# A nanobody against a Bacillus sporulation protein

A phenylalanine stood out on one strand of our target, a sporulation protein from Bacillus sp. HMF5848. Around it lay a mixture of hydrophobic and charged side chains, and against this surface sat a nanobody.

The target sequence: MMLWNYMSFSKIGTARVDLILPKDTYSPGDIIKGYYFIVGGARKQQVNRIESDFILFNQTEGTKKVIDFTTILTSKMITSAEENTFPFAFKIPFDIPFSSNDVSYYFHTRIAFHKGIESKDQDSIIIV

The starting nanobody: QVQLVESGGGVVQAGGSLRLSCAASGSIDGMSRMAWYRQAPGNVRRLVAAIQLADDNTNYEDSVRGRFTISRDNAENTVSLQMNSLKPEDTAIYYCNVRFFGENSPDLEESWGQGTQVTVSS

Predicted structure:
């Protein structure tokens, strides 16, 4: 059997986060307004952080870098299987390259709970 | 695997200043962002200031903007948080944070320091 990886383990009884965006294509300077959709796991847990990092991947150079990020301040308790939403807003920087065969963009979203438990999500977008 | 060592916490009167320092070591090539977070008793850990290592862009929580300055020393892989005009509500444990990419992974991982106490008396 293949080694249990972090993502496989985190799906069993773990809360889920999904960043919901209104579209997948934006321009530099746009303001994205969406939301986080969260479904509680096997037991109630207190949210520590909900954060999204905006990442540029340059395939030609093999490099990834965080361009900017956003975070939500909340201490909400999420009970088992409870569905919650939290607002998401993000301003796309003006001085970034357009998406291309060599340049792609994604959000890496983390919800972290008290005592180190976390779930992650990734969402690609296109910059034109 | 990035290890972080914080220093510089302590007790200071309101209106005073402190400078926190955080040195990174280990697998530092993949580091993308360093930051300071703080946690007051009964509250969640929240971002205070961050610096992007690619271009030195900085972000600050609104309540500290203009009073706190994050900066780094590339030669020593160290970030500092200069905290001026301190207020009692700045009292918290301050944690250094780094976000980094592992080899051949799209995941952005993070490491934390052990935290350093800052206490601002009125």
């Amino acid at each position: 059997m293949m080694l249990w990886n972090y993502m496989s383990f985190s799906k069993i009884g773990t809360a889920r986060v999904d960043l919901i965006l209104p579209k997948d294509t934006y321009s530099p300077g746009d303001i994205i307004k969406g939301y986080y959709f969260i479904v509680g796991g096997a037991r109630k847990q207190q949210v520590n952080r909900i954060e999204s990092d905006f990442i540029l991947f340059n395939q030609t150079e093999g490099t990834k870098k965080v361009i900017d990020f956003t975070t939500i301040l909340t201490s909400k308790m999420i009970t088992s299987a409870e569905e919650n939403t939290f607002p998401f807003a993000f301003k796309i920087p003006f001085d970034i390259p357009f998406s291309s065969n060599d340049v792609s963009y994604y959000f890496h979203t983390r919800i972290a709970f008290h005592k180190g438990i976390e779930s992650k999500d990734q969402d690609s977008i296109i910059i034109v | 695997q990035v290890q972080l060592v914080e220093s510089g916490g302590g007790v200071v009167q309101a209106g005073g200043s402190l400078r926190l320092s955080c040195a990174a070591s280990g697998s530092i090539d993949g580091m993308s962002r360093m930051a300071w977070y703080r946690q007051a008793p009964g509250n969640v850990r929240r971002l205070v200031a961050a610096i992007q290592l690619a271009d030195d862009n900085t972000n600050y929580e609104d309540s500290v903007r203009g009073r706190f300055t994050i900066s780094r020393d590339n030669a020593e892989n160290t970030v500092s948080l200069q905290m001026n005009s301190l207020k009692p509500e700045d009292t918290a444990i301050y944690y250094c944070n780094v976000r980094f990419f592992g080899e051949n992974s799209p995941d952005l991982e993070e490491s934390w320091g052990q935290g350093t106490q800052v206490t601002v008396s009125s």

Every structure and effect here was computed rather than measured, by predicting complexes and comparing their interfaces. Numbering runs sequentially along each chain and follows no antibody scheme. All mutations were in the binder, and each candidate was built on the working design, the best so far.

## A50L

The predicted effect of A50L on binding was strongly detrimental. In CDR2, A50 had rested against that target phenylalanine, F69. With leucine, the nanobody could not be placed reliably, perhaps because the larger side chain had no room. Alanine stayed.

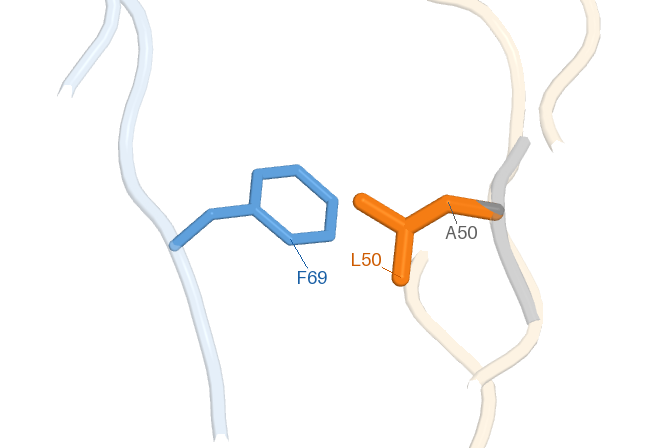
A50L laid onto the earlier pose beside target F69, with the old side chain gray, the new one orange and the target blue. Each close-up shows one of several predicted models, with close polar atoms joined by dashes; the discussion ignores those that don't recur across predictions.

## S32A+P106L

Relative to the working design, S32A+P106L made a far better predicted binder. In CDR1, S32 had hydrogen-bonded to the backbone of target V66, whereas alanine packed against that valine. In CDR3, leucine kept proline's backbone hydrogen bond to target Y106 and added packing against target F57, K64 and Y106. Next door, binder D107 exchanged its bond to target Q122 for a hydrogen bond to H108 and a salt bridge to K120.

Covering more hydrophobic surface plausibly helped, though neither mutation was tried alone. Both were carried forward.

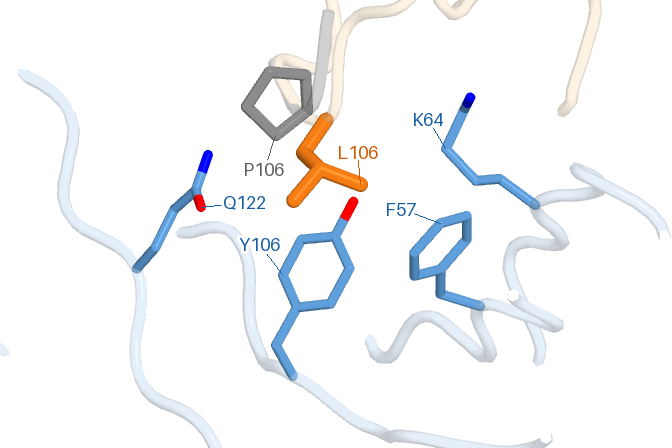
P106L with target F57, K64, Y106 and Q122.

## F101M+S105E

Put simply, F101M+S105E was expected to make the binder stick far less tightly. In CDR3, F101 had lain against target I55 and K64, while the backbone of S105 hydrogen-bonded to that lysine. The candidate gave no trustworthy pose. Losing the ring may have mattered, but the two effects could not be separated, and both mutations were dropped.

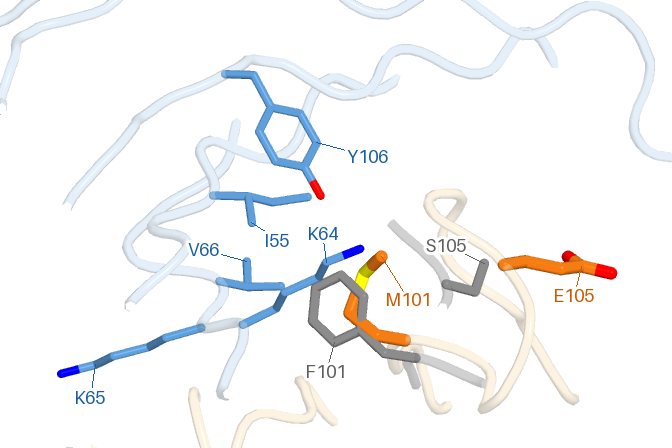
F101M+S105E with target I55, K64, K65, V66 and Y106.

## R99M

For R99M, the predicted outcome was a gain of affinity. This CDR3 arginine had formed salt bridges with target E51 and D53, but also sat near the target's positive R49 and R110. Methionine gave up the bridges and packed against R110. Elsewhere, binder Q52 gained a hydrogen bond to target D68, while binder D107 and L108 lost polar links to target K120 and R110, respectively.

Relief from repulsion may have outweighed the lost bridges, so a charge is best judged against all its neighbours. M99 joined the working design.

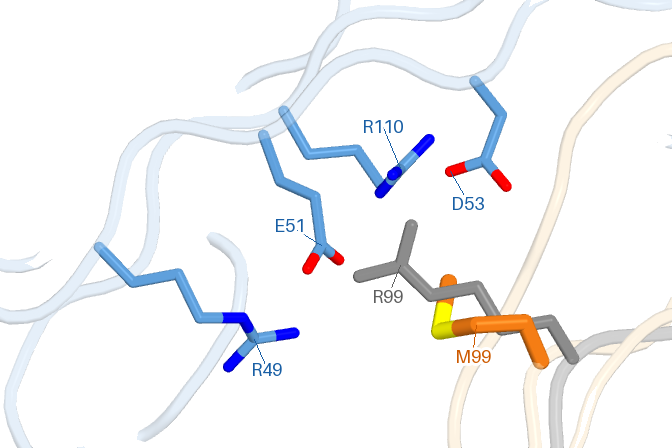
R99M with target R49, E51, D53 and R110.

## M31I

M31I was likely a setback. Neither side chain at this CDR1 position held a steady contact with the target. Farther off, binder Q52 lost its bond to target D68, and binder E110 approached the like-charged target E51. With no direct contact to explain the result, the effect was presumably indirect. Methionine remained.

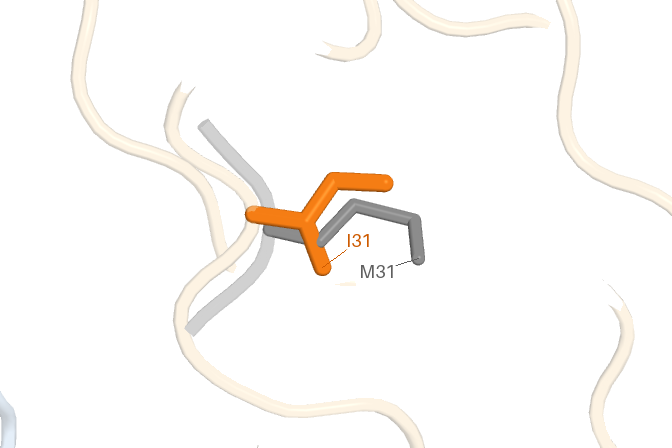
M31I, with no target residue near enough to draw.

## A50G

The computed effect of A50G on binding was unfavorable. Glycine removed the methyl group that touched target F69, and binder Q52 moved its hydrogen bond to the backbone of target D68. Together with the leucine result, this suggested a space sized for alanine, which was retained.

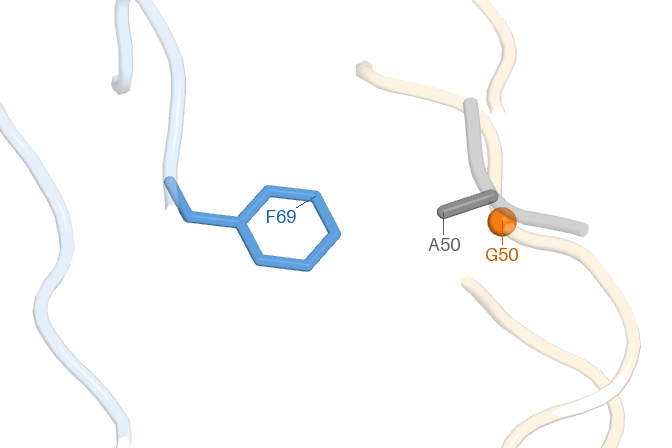
A50G beside target F69.

## N59K

Compared with the working design, N59K gave a roughly equivalent predicted binder. In CDR2, N59 had only grazed target D68 and F69. Lysine formed a salt bridge with D68, packed against F69 and hydrogen-bonded to its backbone, but binder Q52 lost its own bond to D68. That loss, and the cost of taking lysine out of water, may have cancelled the gains. The mutation was not kept.

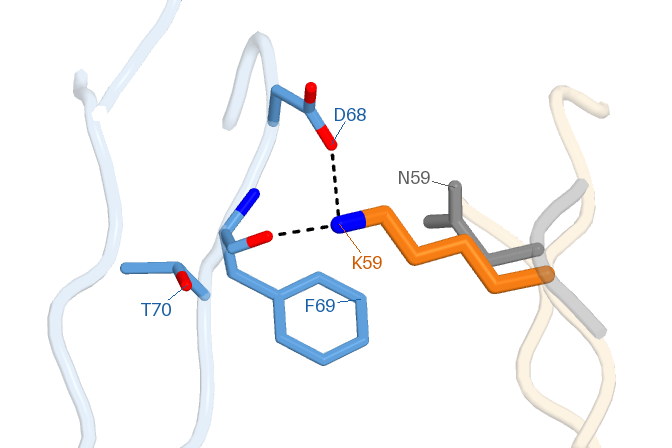
N59K with target D68, F69 and T70.

## F101E

In plain terms, F101E made the modelled binder hold on far less tightly. The ring had covered target I55, K64 and V66; glutamate found no stable partner, and the pose shifted. Binder A32 came off target V66, while framework Y37 and R45 replaced R46 against target L73. A carboxylate probably suited the largely nonpolar patch poorly. Phenylalanine stayed.

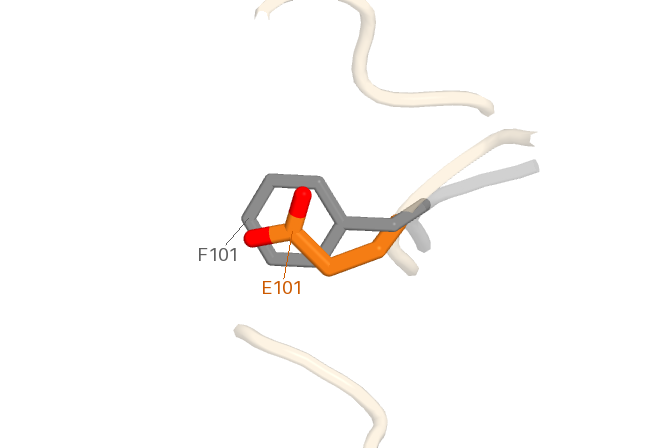
F101E, with the old binder laid onto the new pose and no target residue near enough to draw.

## N57D

For N57D, the prediction was a large loss of affinity. This CDR2 asparagine had brushed target I67 and D68, while aspartate made no lasting contact. CDR3 contacts changed too, with binder D107 losing its hydrogen bond to target H108. Repulsion from D68 was a plausible cause, although such faint contacts hardly explained so large a drop. The candidate was set aside.

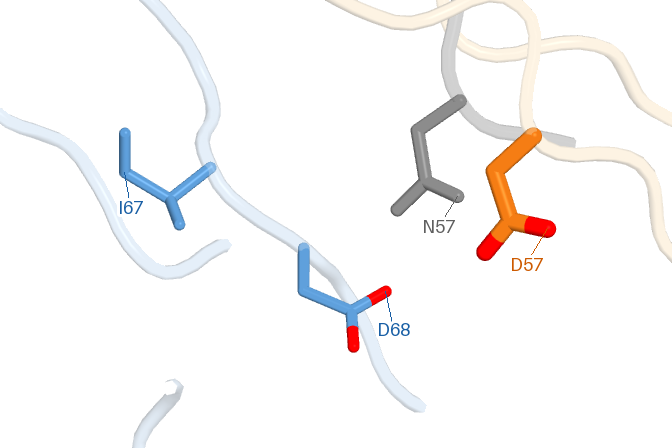
N57D with target I67 and D68.

## E110D

E110D was probably a step backward. In CDR3, E110 had formed a salt bridge with target R49 and leaned on target I117. Aspartate paired instead with the target's R110, close to its negative E118. Glutamate's extra methylene apparently let the same charge reach a better spot, and E110 remained.

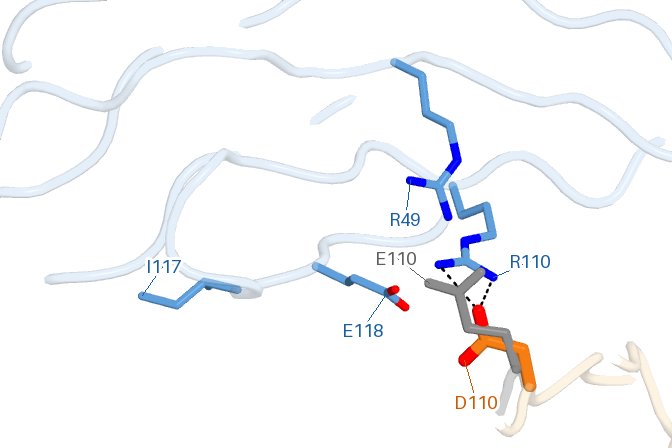
E110D with target R49, R110, I117 and E118.

## N59K+L106Y

The predicted effect of N59K+L106Y on binding was neutral. Lysine again engaged target D68 and F69, and binder Q52 lost its contacts with both. The new tyrosine reproduced leucine's packing against target F57, K64 and Y106, along with the backbone hydrogen bond. Since N59K alone had changed little, tyrosine seemed tolerated without adding anything. Neither mutation was adopted.

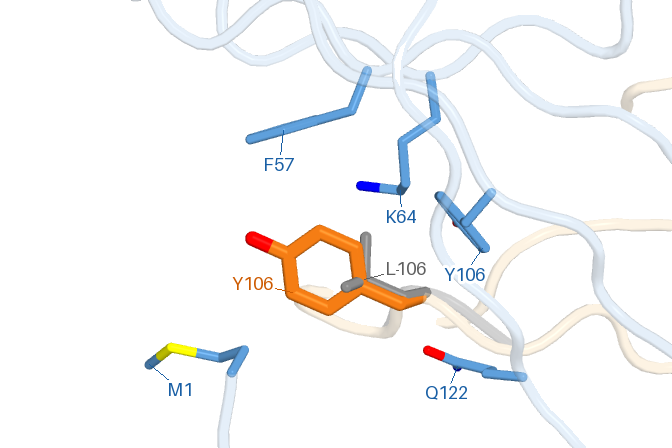
Binder L106Y with target M1, F57, K64, Y106 and Q122.

## L108I+E110A

Relative to the working design, L108I+E110A made a far poorer predicted binder. In CDR3, L108 had nestled against target D53, I55 and V66, with its backbone bonded to target K120, while E110 paired with target R49. No dependable pose emerged afterward. Branching nearer the backbone at 108, losing the charge at 110, or both could have been responsible. The pair was discarded.

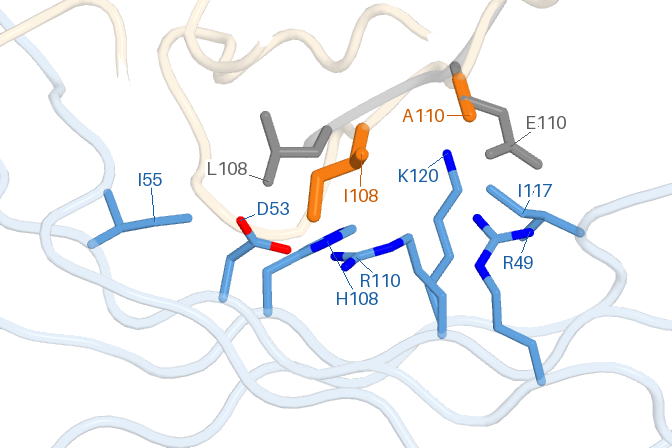
L108I+E110A laid onto the earlier pose, with target R49, D53, I55, H108, R110, I117 and K120.

## F101N

Simply put, F101N was predicted to make the binder stick far more weakly. Where phenylalanine had spanned target I55, K64 and V66, asparagine left the complex without a convincing arrangement. Even uncharged, a small polar side chain seemed unable to replace that broad hydrophobic face. The working design stood.

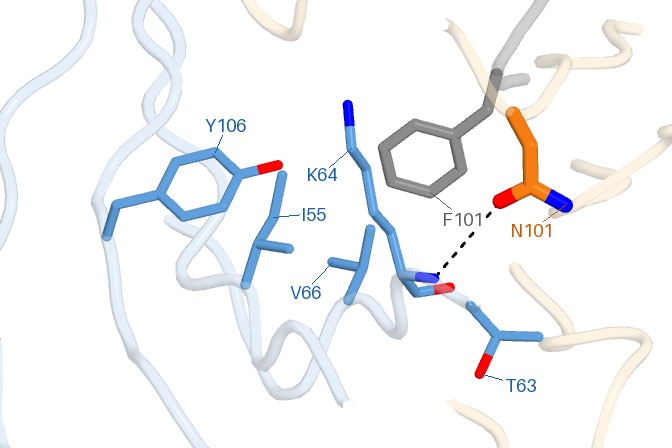
F101N with target I55, T63, K64, V66 and Y106.

## Q52I

For Q52I, the computed outcome was a gain of affinity. In CDR2, glutamine had touched target V66 and F69 and hydrogen-bonded to target D68 and the I67 backbone. Isoleucine surrendered both bonds and packed against V66, D68 and F69. Interface hydrogen bonds often merely replace bonds to water, so nonpolar packing may have been worth more here. I52 was carried forward.

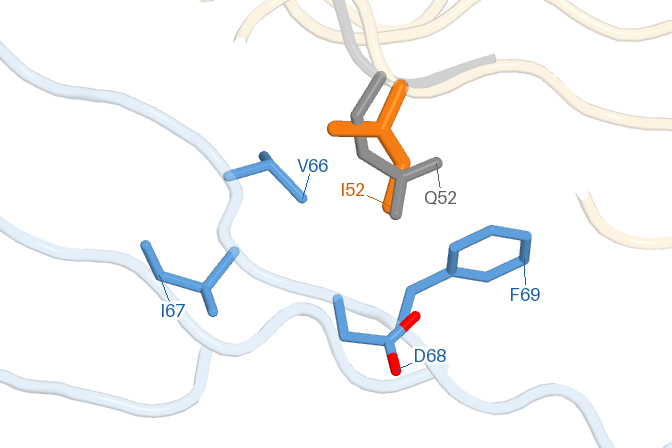
Q52I with target V66, I67, D68 and F69.

## F101Y

F101Y was likely a setback. Tyrosine kept contact with target K64 and V66, added K65 and hydrogen-bonded to the V66 backbone, but left I55. Binder L106 also came away from target K64. Satisfying the hydroxyl may have drawn the ring off its hydrophobic seat, a cost that new polar contacts from binder G102 and D107 apparently did not repay. Phenylalanine was retained.

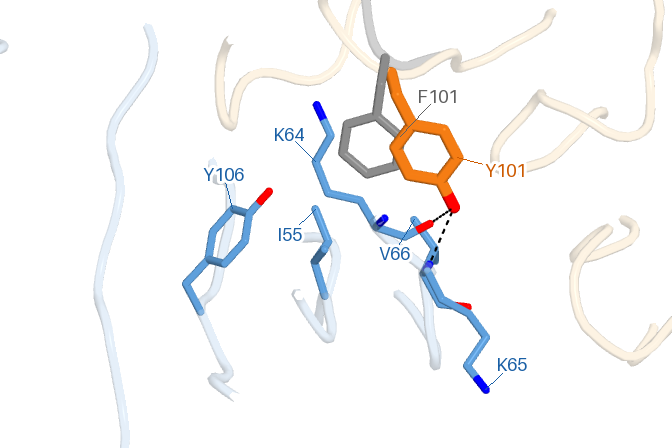
F101Y with target I55, K64, K65, V66 and Y106.

## S32A+Q52I+R99M+P106L

The best design overall carried these four mutations. It was predicted to bind far better than the start, with a confidently modelled interface.

Its sequence: QVQLVESGGGVVQAGGSLRLSCAASGSIDGMARMAWYRQAPGNVRRLVAAIILADDNTNYEDSVRGRFTISRDNAENTVSLQMNSLKPEDTAIYYCNVMFFGENSLDLEESWGQGTQVTVSS

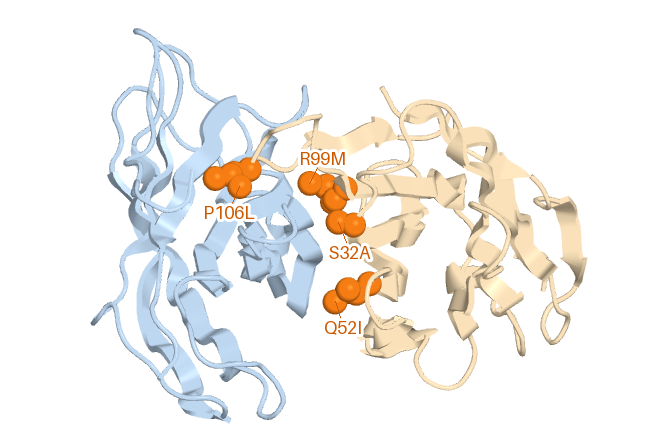
The final complex, with the target pale blue, the binder pale orange and side chains differing from the start as orange spheres.

## What this target wants from a binder

The predictions favored closely fitted hydrophobic packing. Around target V66 and F69, that meant alanine at binder position 50 and isoleucine at 52. Across target I55, F57 and K64, it meant phenylalanine at 101 and leucine or tyrosine at 106. Binder A32 and L108 also lined this surface, though neither was tested alone. By the target's charged cluster, the models preferred neutral methionine at 99 and, at 110, a glutamate long enough to reach target R49.

They disfavored leucine or glycine at 50, added polarity at 101, isoleucine at 31, and an acid at 57 near target D68. Extra hydrogen bonds or salt bridges brought no predicted benefit when they displaced existing contacts, as with binder K59 and Y101.